# Mutational trials on an antibody Fv directed at a PemK/MazF family toxin

The target is a type II toxin-antitoxin system PemK/MazF family toxin from a Campylobacteraceae bacterium.

Target sequence: MKRIEQGDIYLVNFGRKYNSEIGKIRPAVIVQHDMLNRTLPHVRYKGVLVVPLTTDDVITEYKITVSKRENLHKDSFIIANWICTIDYTHILFEKGRLTKLRAQEIEELKKRICALM

Starting Fv (H: and L: mark heavy- and light-chain residues, numbered sequentially along each chain): VH: EVQLQESGPSLVKPSQTLSLTCSVTGDSITSHRWSWIRKFPGNKLEYMGYIRYSESTFYHPSLKSRISITRDTSKNQYYLQLNSVTTEDTATYYCARSELEYWGQGTSVTVSS VL: DIVLTQSPATLSVTPGDSVSLSCRASQSIRFYLHWYQQKSHESPRLLIKYADILESGIPSRFSGSGSGTDFTLSINSVETEDFGMYFCQQDLDDDLTFGGGTKLEIK

The two are predicted to dock like this:
């Protein structure tokens, strides 16, 4: 079972919307803390809390820019209010980790997520 | 359902400006990237560029000096302008969304005197 | 620009045959390779994204494989509606390029 860490960015398959949308595969950042990540092999339901990225520019106060780097080859935006839970098996591990958020970026994202509540 | 439809002249004279419109229905142009692609005689496809909602653009380097992509959010349309056309610009022009998952029907443009 | 070279240029087959179409990139594009079908008088249709992920609504007889520089689109048991043009496309960055295409035609 592949280990994941807070701040890791992978391609994730968010599943399909009905017939008018082509399947949504996009980068996502793992936002749950590493204690939860370490327990995944030992739990039946393997939900993972993530926030999607997009290369499409949207006007929102919940947008955080992530410049291209490492295997993230396009400037991207984290949309904090798109936070969701996905099944661990929807992470496309065979495509490899794209990058990892810096500590400052993780802290900023946590602030934006907390501000939603 | 998202639909894209190209419109514009089918014949343009050399040295003139080619202007095309993409009309989008079933989606708002305020949330995605919007692209222009063309297919030359002989089935060669060329990616021309895109515009984002913020009006930030990308243009293929070979076209950069003569291409402009703009939009009108009130009409839910975006536009291609290609200046100083030659017969080499004869092609079918397509508009497409984001990762090119939705394409317009295409519009044939001939550049001829 | 990243050059995508498709081979063969034309592939003549009988319905029921299984075929493979090749796309080779001039430099590594990892998995950022997508496949499109274009039939006469139609716009391109996305078949496969990220080298091997089948787009929704595309028949399971289509599959993709490869990474880095060498990619393959496979059609298991070609049907009459499958004849037409096939293009590979890369989007490693914003400077997207297409292959020259493979024409799949009836023998």
């Amino acid at each position: 079972m592949k280990r994941i860490e807070q701040g890791d960015i992978y391609l994730v398959n968010f599943g399909r919307k009905y017939n008018s949308e082509i399947g949504k595969i996009r980068p996502a950042v793992i936002v749950q803390h590493d204690m939860l990540n370490r327990t995944l092999p030992h739990v039946r339901y393997k939900g993972v809390l993530v926030v999607p990225l997009t290369t499409d520019d949207v006007i929102t106060e919940y947008k955080i820019t992530v410049s291209k780097r490492e295997n993230l080859h396009k400037d991207s935006f984290i949309i904090a209010n798109w936070i969701c839970t996905i099944d661990y098996t929807h992470i496309l591990f065979e495509k490899g980790r794209l990058t990892k958020l810096r500590a400052q970026e993780i802290e900023e994202l946590k602030k934006r997520i907390c501000a939603l509540m | 359902e998202v639909q894209l439809q190209e419109s514009g002249p089918s014949l343009v004279k050399p040295s003139q400006t080619l202007s095309l419109t993409c009309s989008v229905t079933g989606d708002s142009i305020t949330s995605h990237r919007w692209s222009w692609i063309r297919k030359f005689p002989g089935n060669k496809l060329e990616y021309m560029g895109y515009i984002r909602y913020s009006e930030s653009t990308f243009y293929h380097p070979s076209l950069k000096s003569r291409i402009s992509i703009t939009r009108d959010t009130s009409k839910n349309q975006y536009y291609l302008q290609l200046n100083s056309v030659t017969t080499e610009d004869t092609a079918t022009y397509y508009c497409a969304r984001s990762e090119l998952e939705y394409w317009g029907q295409g519009t044939s443009v001939t550049v001829s005197s | 620009d990243i050059v995508l070279t498709q081979s063969p240029a034309t592939l003549s087959v009988t319905p029921g045959d299984s075929v493979s179409l090749s796309c080779r990139a001039s430099q590594s594009i990892r998995f950022y390779l997508h496949w499109y079908q274009q039939k006469s008088h139609e716009s391109p249709r996305l078949l496969i994204k990220y080298a091997d992920i089948l787009e929704s609504g595309i028949p399971s007889r289509f599959s993709g494989s490869g990474s880095g520089t060498d990619f393959t689109l496979s059609i298991n048991s070609v049907e009459t509606e499958d004849f037409g043009m096939y293009f590979c496309q890369q989007d490693l960055d914003d400077d997207l390029t297409f292959g020259g295409g493979t024409k799949l035609e009836i023998k």

All structures and binding effects described here, however plausible, are computed predictions and have not been measured.

## Trial 1: H:serine 54 to glutamate

Mutating H:serine 54 to glutamate appears to impair predicted binding relative to the starting design. H:Ser54, in CDR-H2, hydrogen bonds to target Asp57. Glutamate loses that bond and brings its own negative charge close to the aspartate, while H:Arg33 stops packing against target Asp56. Repulsion between the carboxylates is a likely cause, and the starting design remains the current lead.

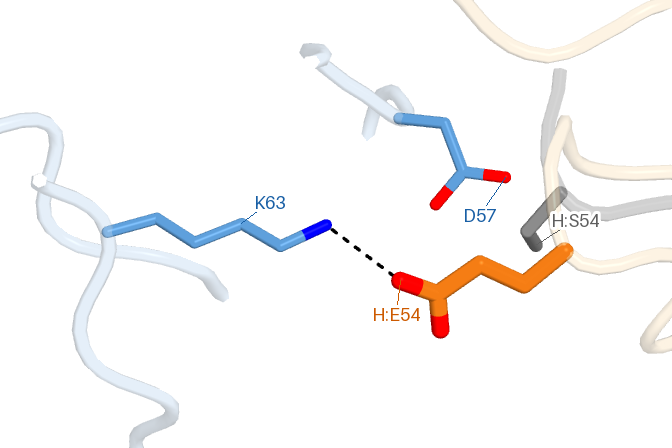
H:serine 54 to glutamate near target Asp57 and Lys63, with the old side chain in gray, the new one in orange and target residues in blue. Here and below, any dashes link polar atoms that lie close in one sampled model; the discussion ignores those that don't recur across predictions.

## Trial 2: H:arginine 33 to lysine and L:aspartate 93 to glutamate

According to the prediction, the variant combining H:arginine 33 to lysine with L:aspartate 93 to glutamate binds better than the current lead. H:Arg33, in CDR-H1, forms a salt bridge and a backbone hydrogen bond with target Asp56, but lies near the like charge of target Lys74. Lysine gives up all of these, keeps a hydrogen bond to target Thr55, and packs against Thr55 and Asp56. L:Glu93, in CDR-L3, only grazes the target, like the aspartate before it.

Elsewhere, H:Arg52 gains a salt bridge and H:Ser56 a hydrogen bond to target Asp57, and the H:Tyr53 backbone bonds to target Asp56. That aspartate loses its bond to H:Ser98 but is no longer close to the acidic H:Glu99. A better fit of CDR-H2 may explain the gain, although neither mutation is isolated. Both are carried forward.

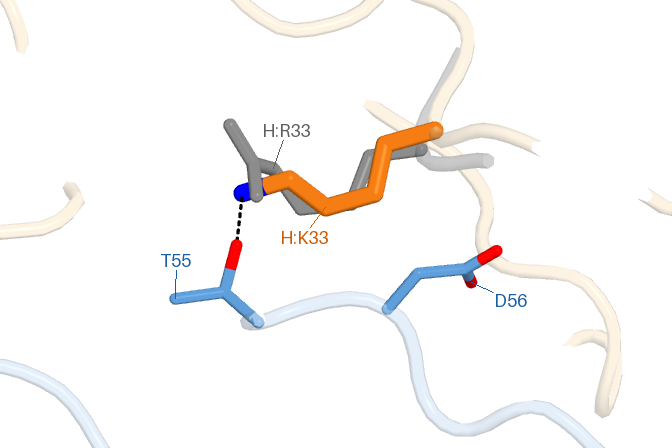
H:arginine 33 to lysine, shown with target Thr55 and Asp56.

## Trial 3: H:histidine 32 to arginine

Against the current lead, the H:histidine 32 to arginine variant loses on predicted affinity. The backbone of H:His32, in CDR-H1, hydrogen bonds to target Asp56, whereas arginine only packs against that residue, with no salt bridge. The CDR-H2 contacts gained in trial 2 disappear, and H:Glu99 again sits near target Asp56. The longer side chain probably disturbs the fit against this acidic loop, so histidine stays.

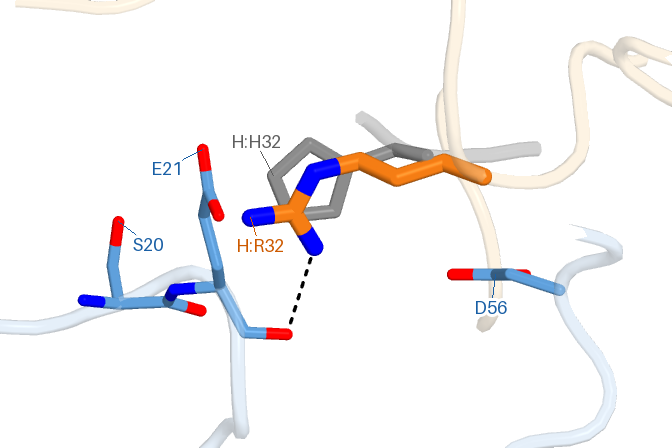
H:histidine 32 to arginine, shown with target Ser20, Glu21 and Asp56.

## Trial 4: L:glutamate 93 to glycine

For the L:glutamate 93 to glycine variant, the predicted affinity holds roughly steady. L:Glu93 makes only glancing contact with target Lys68, His73 and Lys74, and glycine just brushes Lys74. The acidic side chain seems to contribute little, despite its basic neighbors. The current lead keeps glutamate.

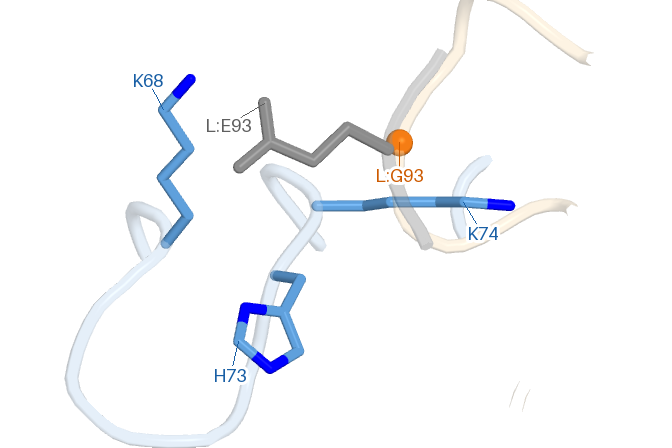
L:glutamate 93 to glycine, shown with target Lys68, His73 and Lys74.

## Trial 5: L:phenylalanine 31 to methionine and L:leucine 92 to phenylalanine

With L:phenylalanine 31 to methionine and L:leucine 92 to phenylalanine, modelled binding comes out far weaker than for the current lead. L:Phe31, in CDR-L1, packs against target Leu11 and Lys95, and L:Leu92, in CDR-L3, against target His73. The variant cannot be placed reliably on the target, so its contacts are unknown. Reshaping both nonpolar side chains at once may spoil the fit of the light chain, and neither mutation is kept.

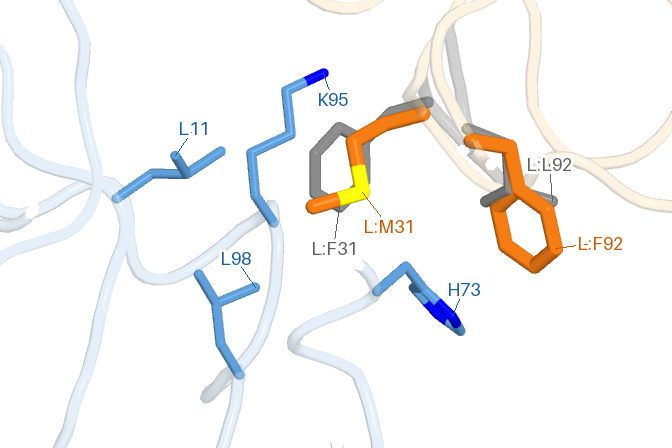
L:phenylalanine 31 to methionine and L:leucine 92 to phenylalanine, shown with target Leu11, His73, Lys95 and Leu98.

## Trial 6: H:arginine 52 to tyrosine and L:aspartate 94 to leucine

As far as predicted binding goes, pairing H:arginine 52 to tyrosine with L:aspartate 94 to leucine is strongly detrimental. H:Arg52, in CDR-H2, hydrogen bonds to the backbone of target Thr55 and both packs and forms a salt bridge with target Asp57. L:Asp94, in CDR-L3, lies at the fringe of target Lys74. No dependable binding geometry emerges for the variant. The arginine has more contacts to lose, but this trial cannot separate the mutations, and both are dropped.

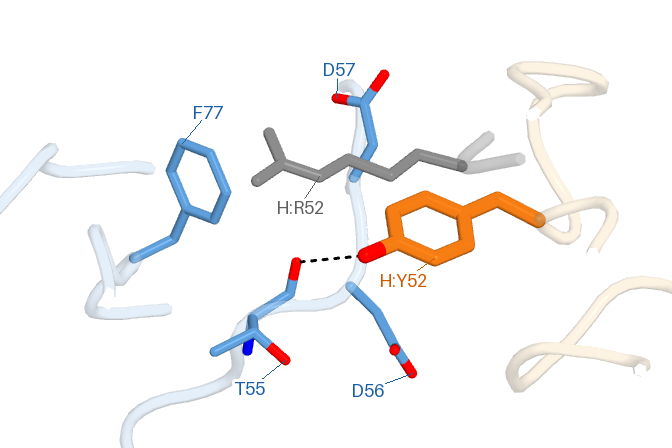
H:arginine 52 to tyrosine, shown with target Thr55, Asp56, Asp57 and Phe77.

## Trial 7: H:tyrosine 53 to glycine and L:isoleucine 53 to leucine

Changing H:tyrosine 53 to glycine and L:isoleucine 53 to leucine appears to weaken computed binding. H:Tyr53 packs against target Val58 and Ile59 and bonds through its backbone to target Asp56, while glycine scarcely reaches Asp57 and Ile59. In CDR-L2, leucine packs against target Ile25 as isoleucine does.

H:Lys33 trades its packing for a backbone bond to target Asp56, and H:Ser54 now rests against target Asp57, but the H:Arg52 salt bridge is lost. Removing the ring from a hydrophobic patch is the likelier cause, though it is not tested alone. The current lead is unchanged.

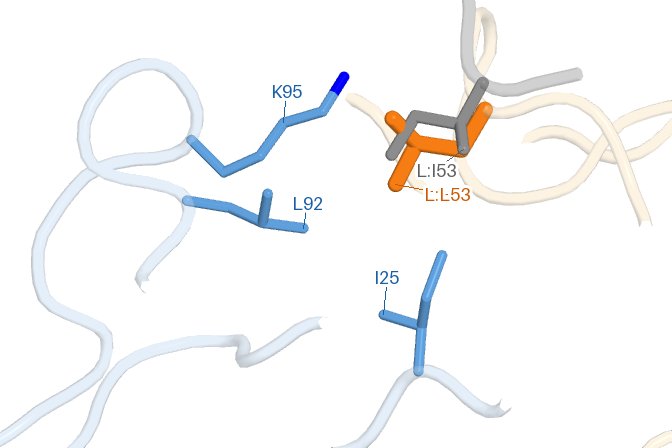
L:isoleucine 53 to leucine, shown with target Ile25, Leu92 and Lys95.

## Trial 8: L:leucine 92 to alanine

The prediction has the L:leucine 92 to alanine variant binding worse than the current lead. Leucine packs against target His73, and alanine replaces that contact with a backbone hydrogen bond to the same residue. The bond apparently does not make up for the lost nonpolar surface, so leucine is retained.

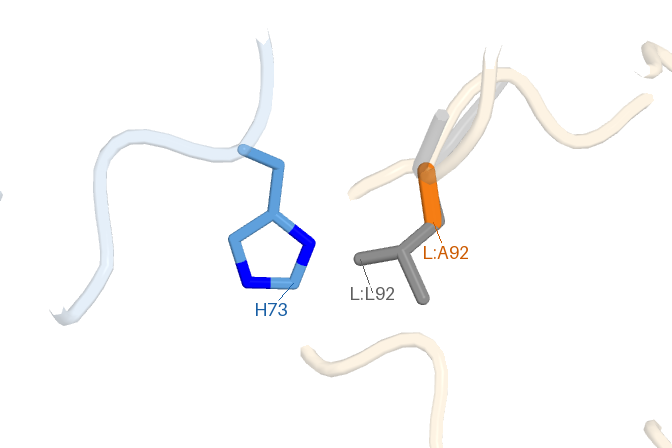
L:leucine 92 to alanine, shown with target His73.

## Trial 9: H:glutamate 99 to aspartate

Against the current lead, the H:glutamate 99 to aspartate variant wins on predicted affinity. H:Glu99, in CDR-H3, has no persistent contact with the target, whereas aspartate forms a salt bridge with target Lys24. The charge is the same, so the shorter side chain presumably positions it better. This variant becomes the current lead.

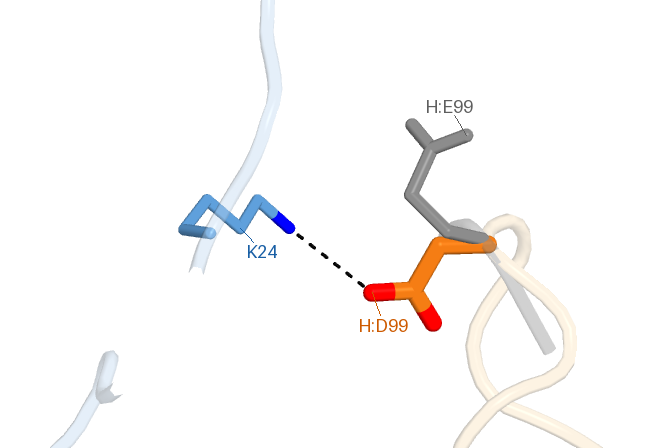
H:glutamate 99 to aspartate, shown with target Lys24.

## Trial 10: H:arginine 52 to tyrosine

For the H:arginine 52 to tyrosine variant, the computed affinity declines sharply. Tyrosine still packs against target Asp57, but loses the salt bridge to it and the hydrogen bond to the target Thr55 backbone. H:Tyr53 also loses its bond to target Asp56 and its packing on Val58. H:His32 gains contacts with target Asp56, and H:Lys33 swaps packing for a backbone bond there.

A neutral ring seems unable to replace the charge and hydrogen bonding of the guanidinium group. This mutation alone could therefore account for trial 6. Arginine stays.

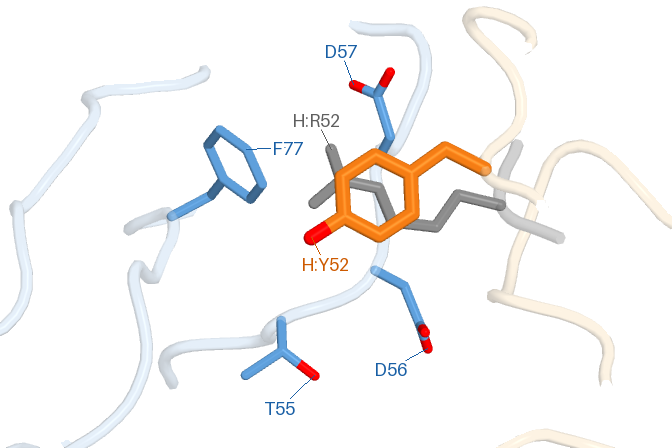
H:arginine 52 to tyrosine, shown with target Thr55, Asp56, Asp57 and Phe77.

## Trial 11: H:tyrosine 53 to arginine and L:glutamate 93 to leucine

With H:tyrosine 53 to arginine and L:glutamate 93 to leucine, predicted binding comes out weaker than for the current lead. H:Arg53 packs against target Asp56 and Val58 and adds a salt bridge to Asp56, but lacks the tyrosine's contact with Ile59 and its backbone bond to Asp57. L:Leu93 remains peripheral, skimming target His73 and Lys74.

Although H:Ser54 now packs against target Asp57, that aspartate loses its salt bridge to H:Arg52 and its bonds to the H:Ser54 backbone and H:Ser56. The new ion pair may thus cost more than it returns, though a share for the leucine cannot be excluded. Neither mutation is adopted.

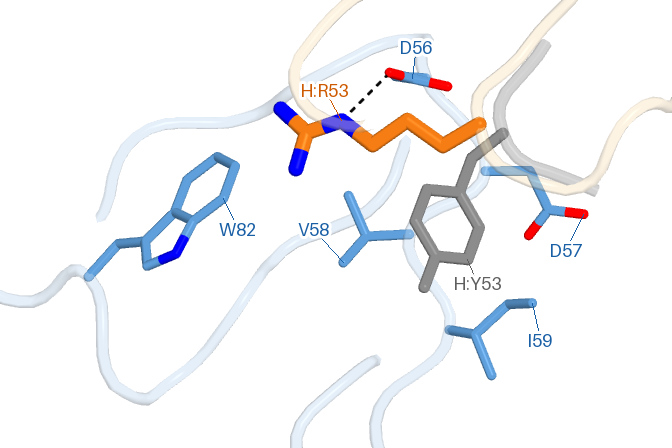
H:tyrosine 53 to arginine, shown with target Asp56, Asp57, Val58, Ile59 and Trp82.

## Trial 12: H:serine 54 to proline and L:tyrosine 50 to phenylalanine

In terms of predicted binding, combining H:serine 54 to proline with L:tyrosine 50 to phenylalanine is highly detrimental. H:Ser54 bonds to target Asp57 through both backbone and side chain. Proline, which has neither an amide hydrogen nor a hydroxyl, makes no lasting contact. H:Arg52 also loses its hold on target Asp57, and H:Tyr53 its bond to target Asp56.

In CDR-L2, L:Phe50 preserves the tyrosine's packing against target Leu11 and Ile25 and its backbone bond to Lys95. The contacts therefore point to the proline, without isolating it. Both mutations are discarded.

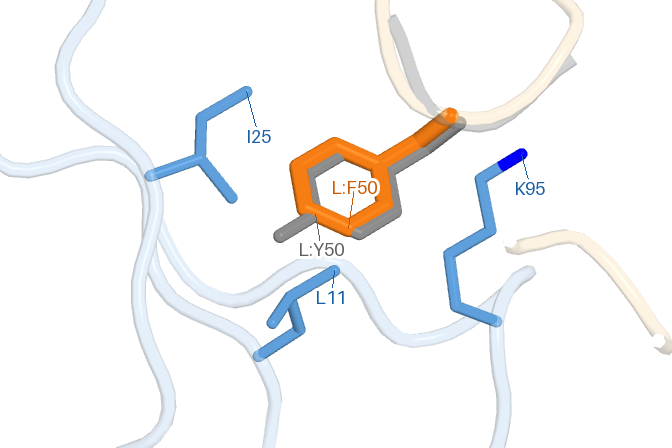
L:tyrosine 50 to phenylalanine, shown with target Leu11, Ile25 and Lys95.

## Trial 13: H:lysine 33 to proline

Mutating H:lysine 33 to proline appears to improve predicted binding. Lysine hydrogen bonds to target Thr55 and packs against Thr55 and Asp56, while proline keeps only the packing against Asp56. The contacts do not explain the gain, though proline may stiffen CDR-H1 in a suitable shape. The mutation joins the current lead.

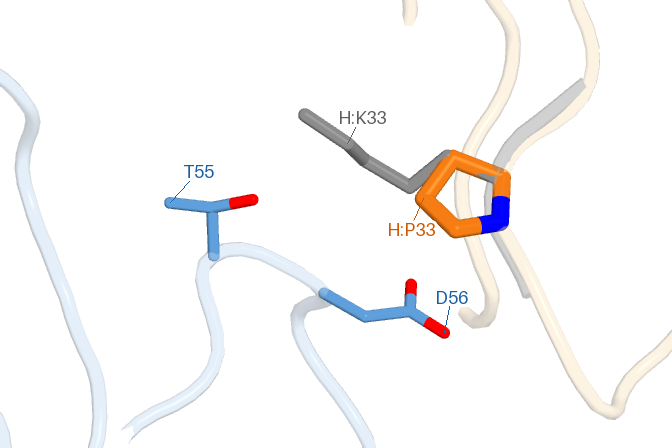
H:lysine 33 to proline, shown with target Thr55 and Asp56.

## Trial 14: H:arginine 52 to serine

According to the prediction, the H:arginine 52 to serine variant binds far worse than the current lead. Serine is uncharged and probably too short to reproduce the arginine's contacts with target Thr55 and Asp57, and the modelled complex has no trustworthy arrangement. Together with the tyrosine result, this suggests a need for a long, positive hydrogen-bond donor. Arginine is retained.

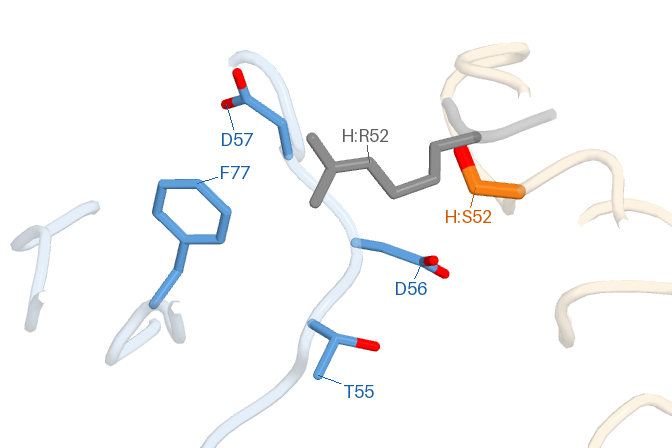
H:arginine 52 to serine, shown with target Thr55, Asp56, Asp57 and Phe77.

## Trial 15: H:serine 56 to aspartate

Against the current lead, the H:serine 56 to aspartate variant loses heavily on modelled affinity. H:Ser56, in CDR-H2, hydrogen bonds to target Asp57, and aspartate replaces that bond with a close approach of negative charges. Target His73 also exchanges a bond to L:Arg30 for one to the L:Asp91 backbone. As in trial 1, an acid beside target Asp57 is the probable liability, so serine stays.

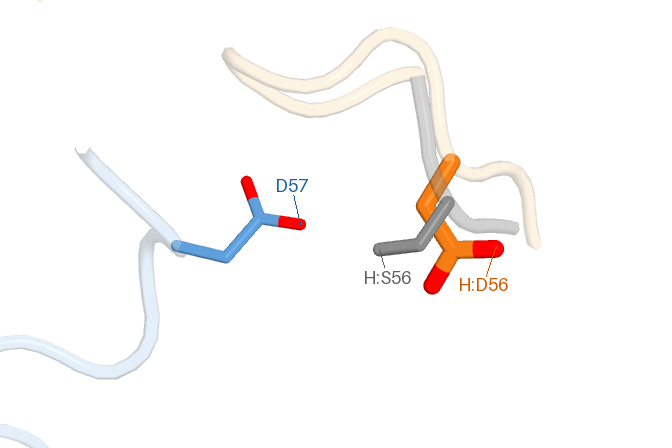
H:serine 56 to aspartate, shown with target Asp57.

## Trial 16: L:phenylalanine 31 to leucine and L:aspartate 94 to tyrosine

For the variant with L:phenylalanine 31 to leucine and L:aspartate 94 to tyrosine, the predicted affinity falls steeply. The first mutation removes the ring lying against target Leu11 and Lys95, and the second puts a bulky neutral group at the edge of target Lys74. The variant's position on the target is too uncertain for contacts to be assigned. Either change could be responsible, and neither is carried forward.

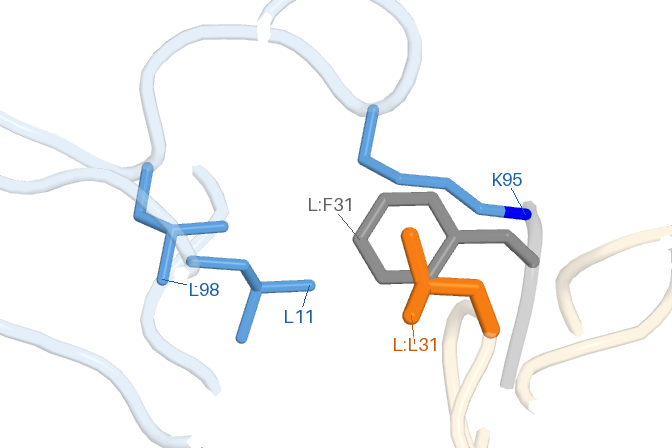
L:phenylalanine 31 to leucine, shown with target Leu11, Lys95 and Leu98.

## Trial 17: L:phenylalanine 31 to methionine

With L:phenylalanine 31 to methionine, computed binding comes out weaker than for the current lead. Methionine packs against the same target residues, Leu11 and Lys95, while target His73 switches its hydrogen bond from L:Arg30 to the L:Asp91 backbone. A flat, rigid ring may fit this surface better than a flexible chain. The loss is smaller than in trial 5, hinting that L:Phe92 contributed there, although the leads differ. Phenylalanine is kept.

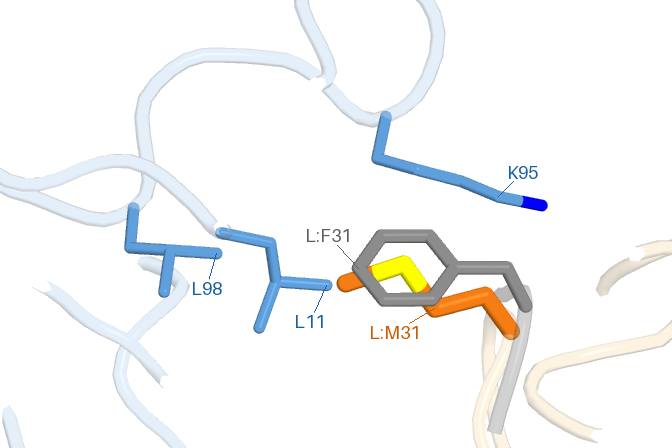
L:phenylalanine 31 to methionine, shown with target Leu11, Lys95 and Leu98.

## Trial 18: L:aspartate 91 to tyrosine

As far as predicted binding goes, L:aspartate 91 to tyrosine is severely detrimental. L:Asp91, in CDR-L3, bonds through its backbone to target Lys74, whereas tyrosine makes only marginal contact with His73 and Lys74. L:Asp94 gains a salt bridge to target Lys74, and L:Tyr32 replaces L:Arg30 in bonding to target His73. These gains apparently fail to offset the loss of a compact acid beside the lysine, and the mutation is dropped.

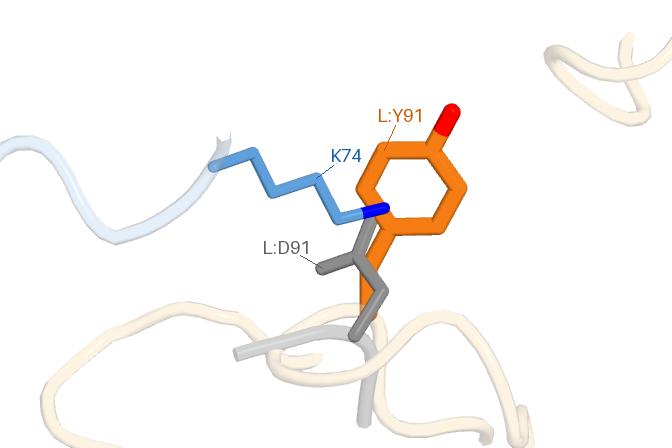
L:aspartate 91 to tyrosine, shown with target Lys74.

## The final design and what the target favors

The best design overall is the trial 13 variant, which differs from the start by H:arginine 33 to proline, H:glutamate 99 to aspartate and L:aspartate 93 to glutamate. It is predicted to bind far better than the starting design, and its interface is modelled with confidence.

Final sequence: VH: EVQLQESGPSLVKPSQTLSLTCSVTGDSITSHPWSWIRKFPGNKLEYMGYIRYSESTFYHPSLKSRISITRDTSKNQYYLQLNSVTTEDTATYYCARSDLEYWGQGTSVTVSS VL: DIVLTQSPATLSVTPGDSVSLSCRASQSIRFYLHWYQQKSHESPRLLIKYADILESGIPSRFSGSGSGTDFTLSINSVETEDFGMYFCQQDLEDDLTFGGGTKLEIK

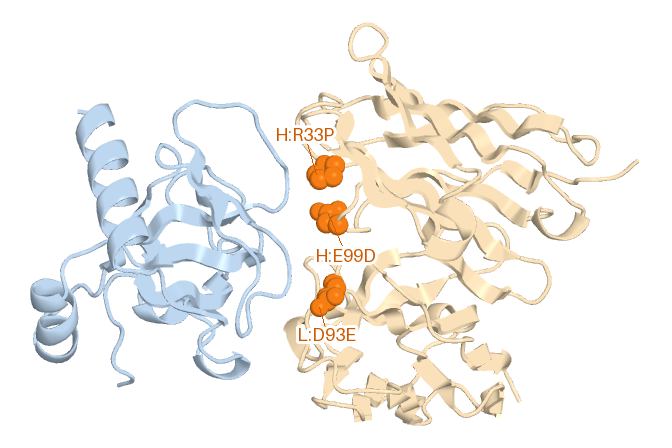
The whole final complex, with the target in pale blue, the binder in pale orange and the side chains that differ from the start as orange spheres.

On the heavy chain, the predictions favor hydrogen-bond donors and one well-placed positive charge around target Asp57. H:Arg52 supplies the charge, H:Ser54 and H:Ser56 supply small hydroxyl groups, and the H:Tyr53 ring covers target Val58 and Ile59. Beside target Asp56, histidine is preferred to arginine at H:32 and proline to lysine at H:33. Aspartate is favored over glutamate at H:99, although its salt bridge to target Lys24 is not evident in the final model.

On the light chain, they favor an aromatic ring at L:31 against target Leu11 and Lys95, leucine at L:92 against target His73, and a small acid at L:91 beside target Lys74. L:Tyr50 and L:Ile53 pack against target Ile25, L:Asp52 pairs with target Lys95, and L:Arg30 bonds to target Asn71 and His73, but none of these is tested alone. Position L:93 tolerates glycine.

The predictions argue against acids next to target Asp57, against replacing H:Arg52, and against trimming the side chains that pack on the target. They also disfavor adding arginine simply because the nearby target loop is acidic, since both such variants lose part of the network around target Asp57.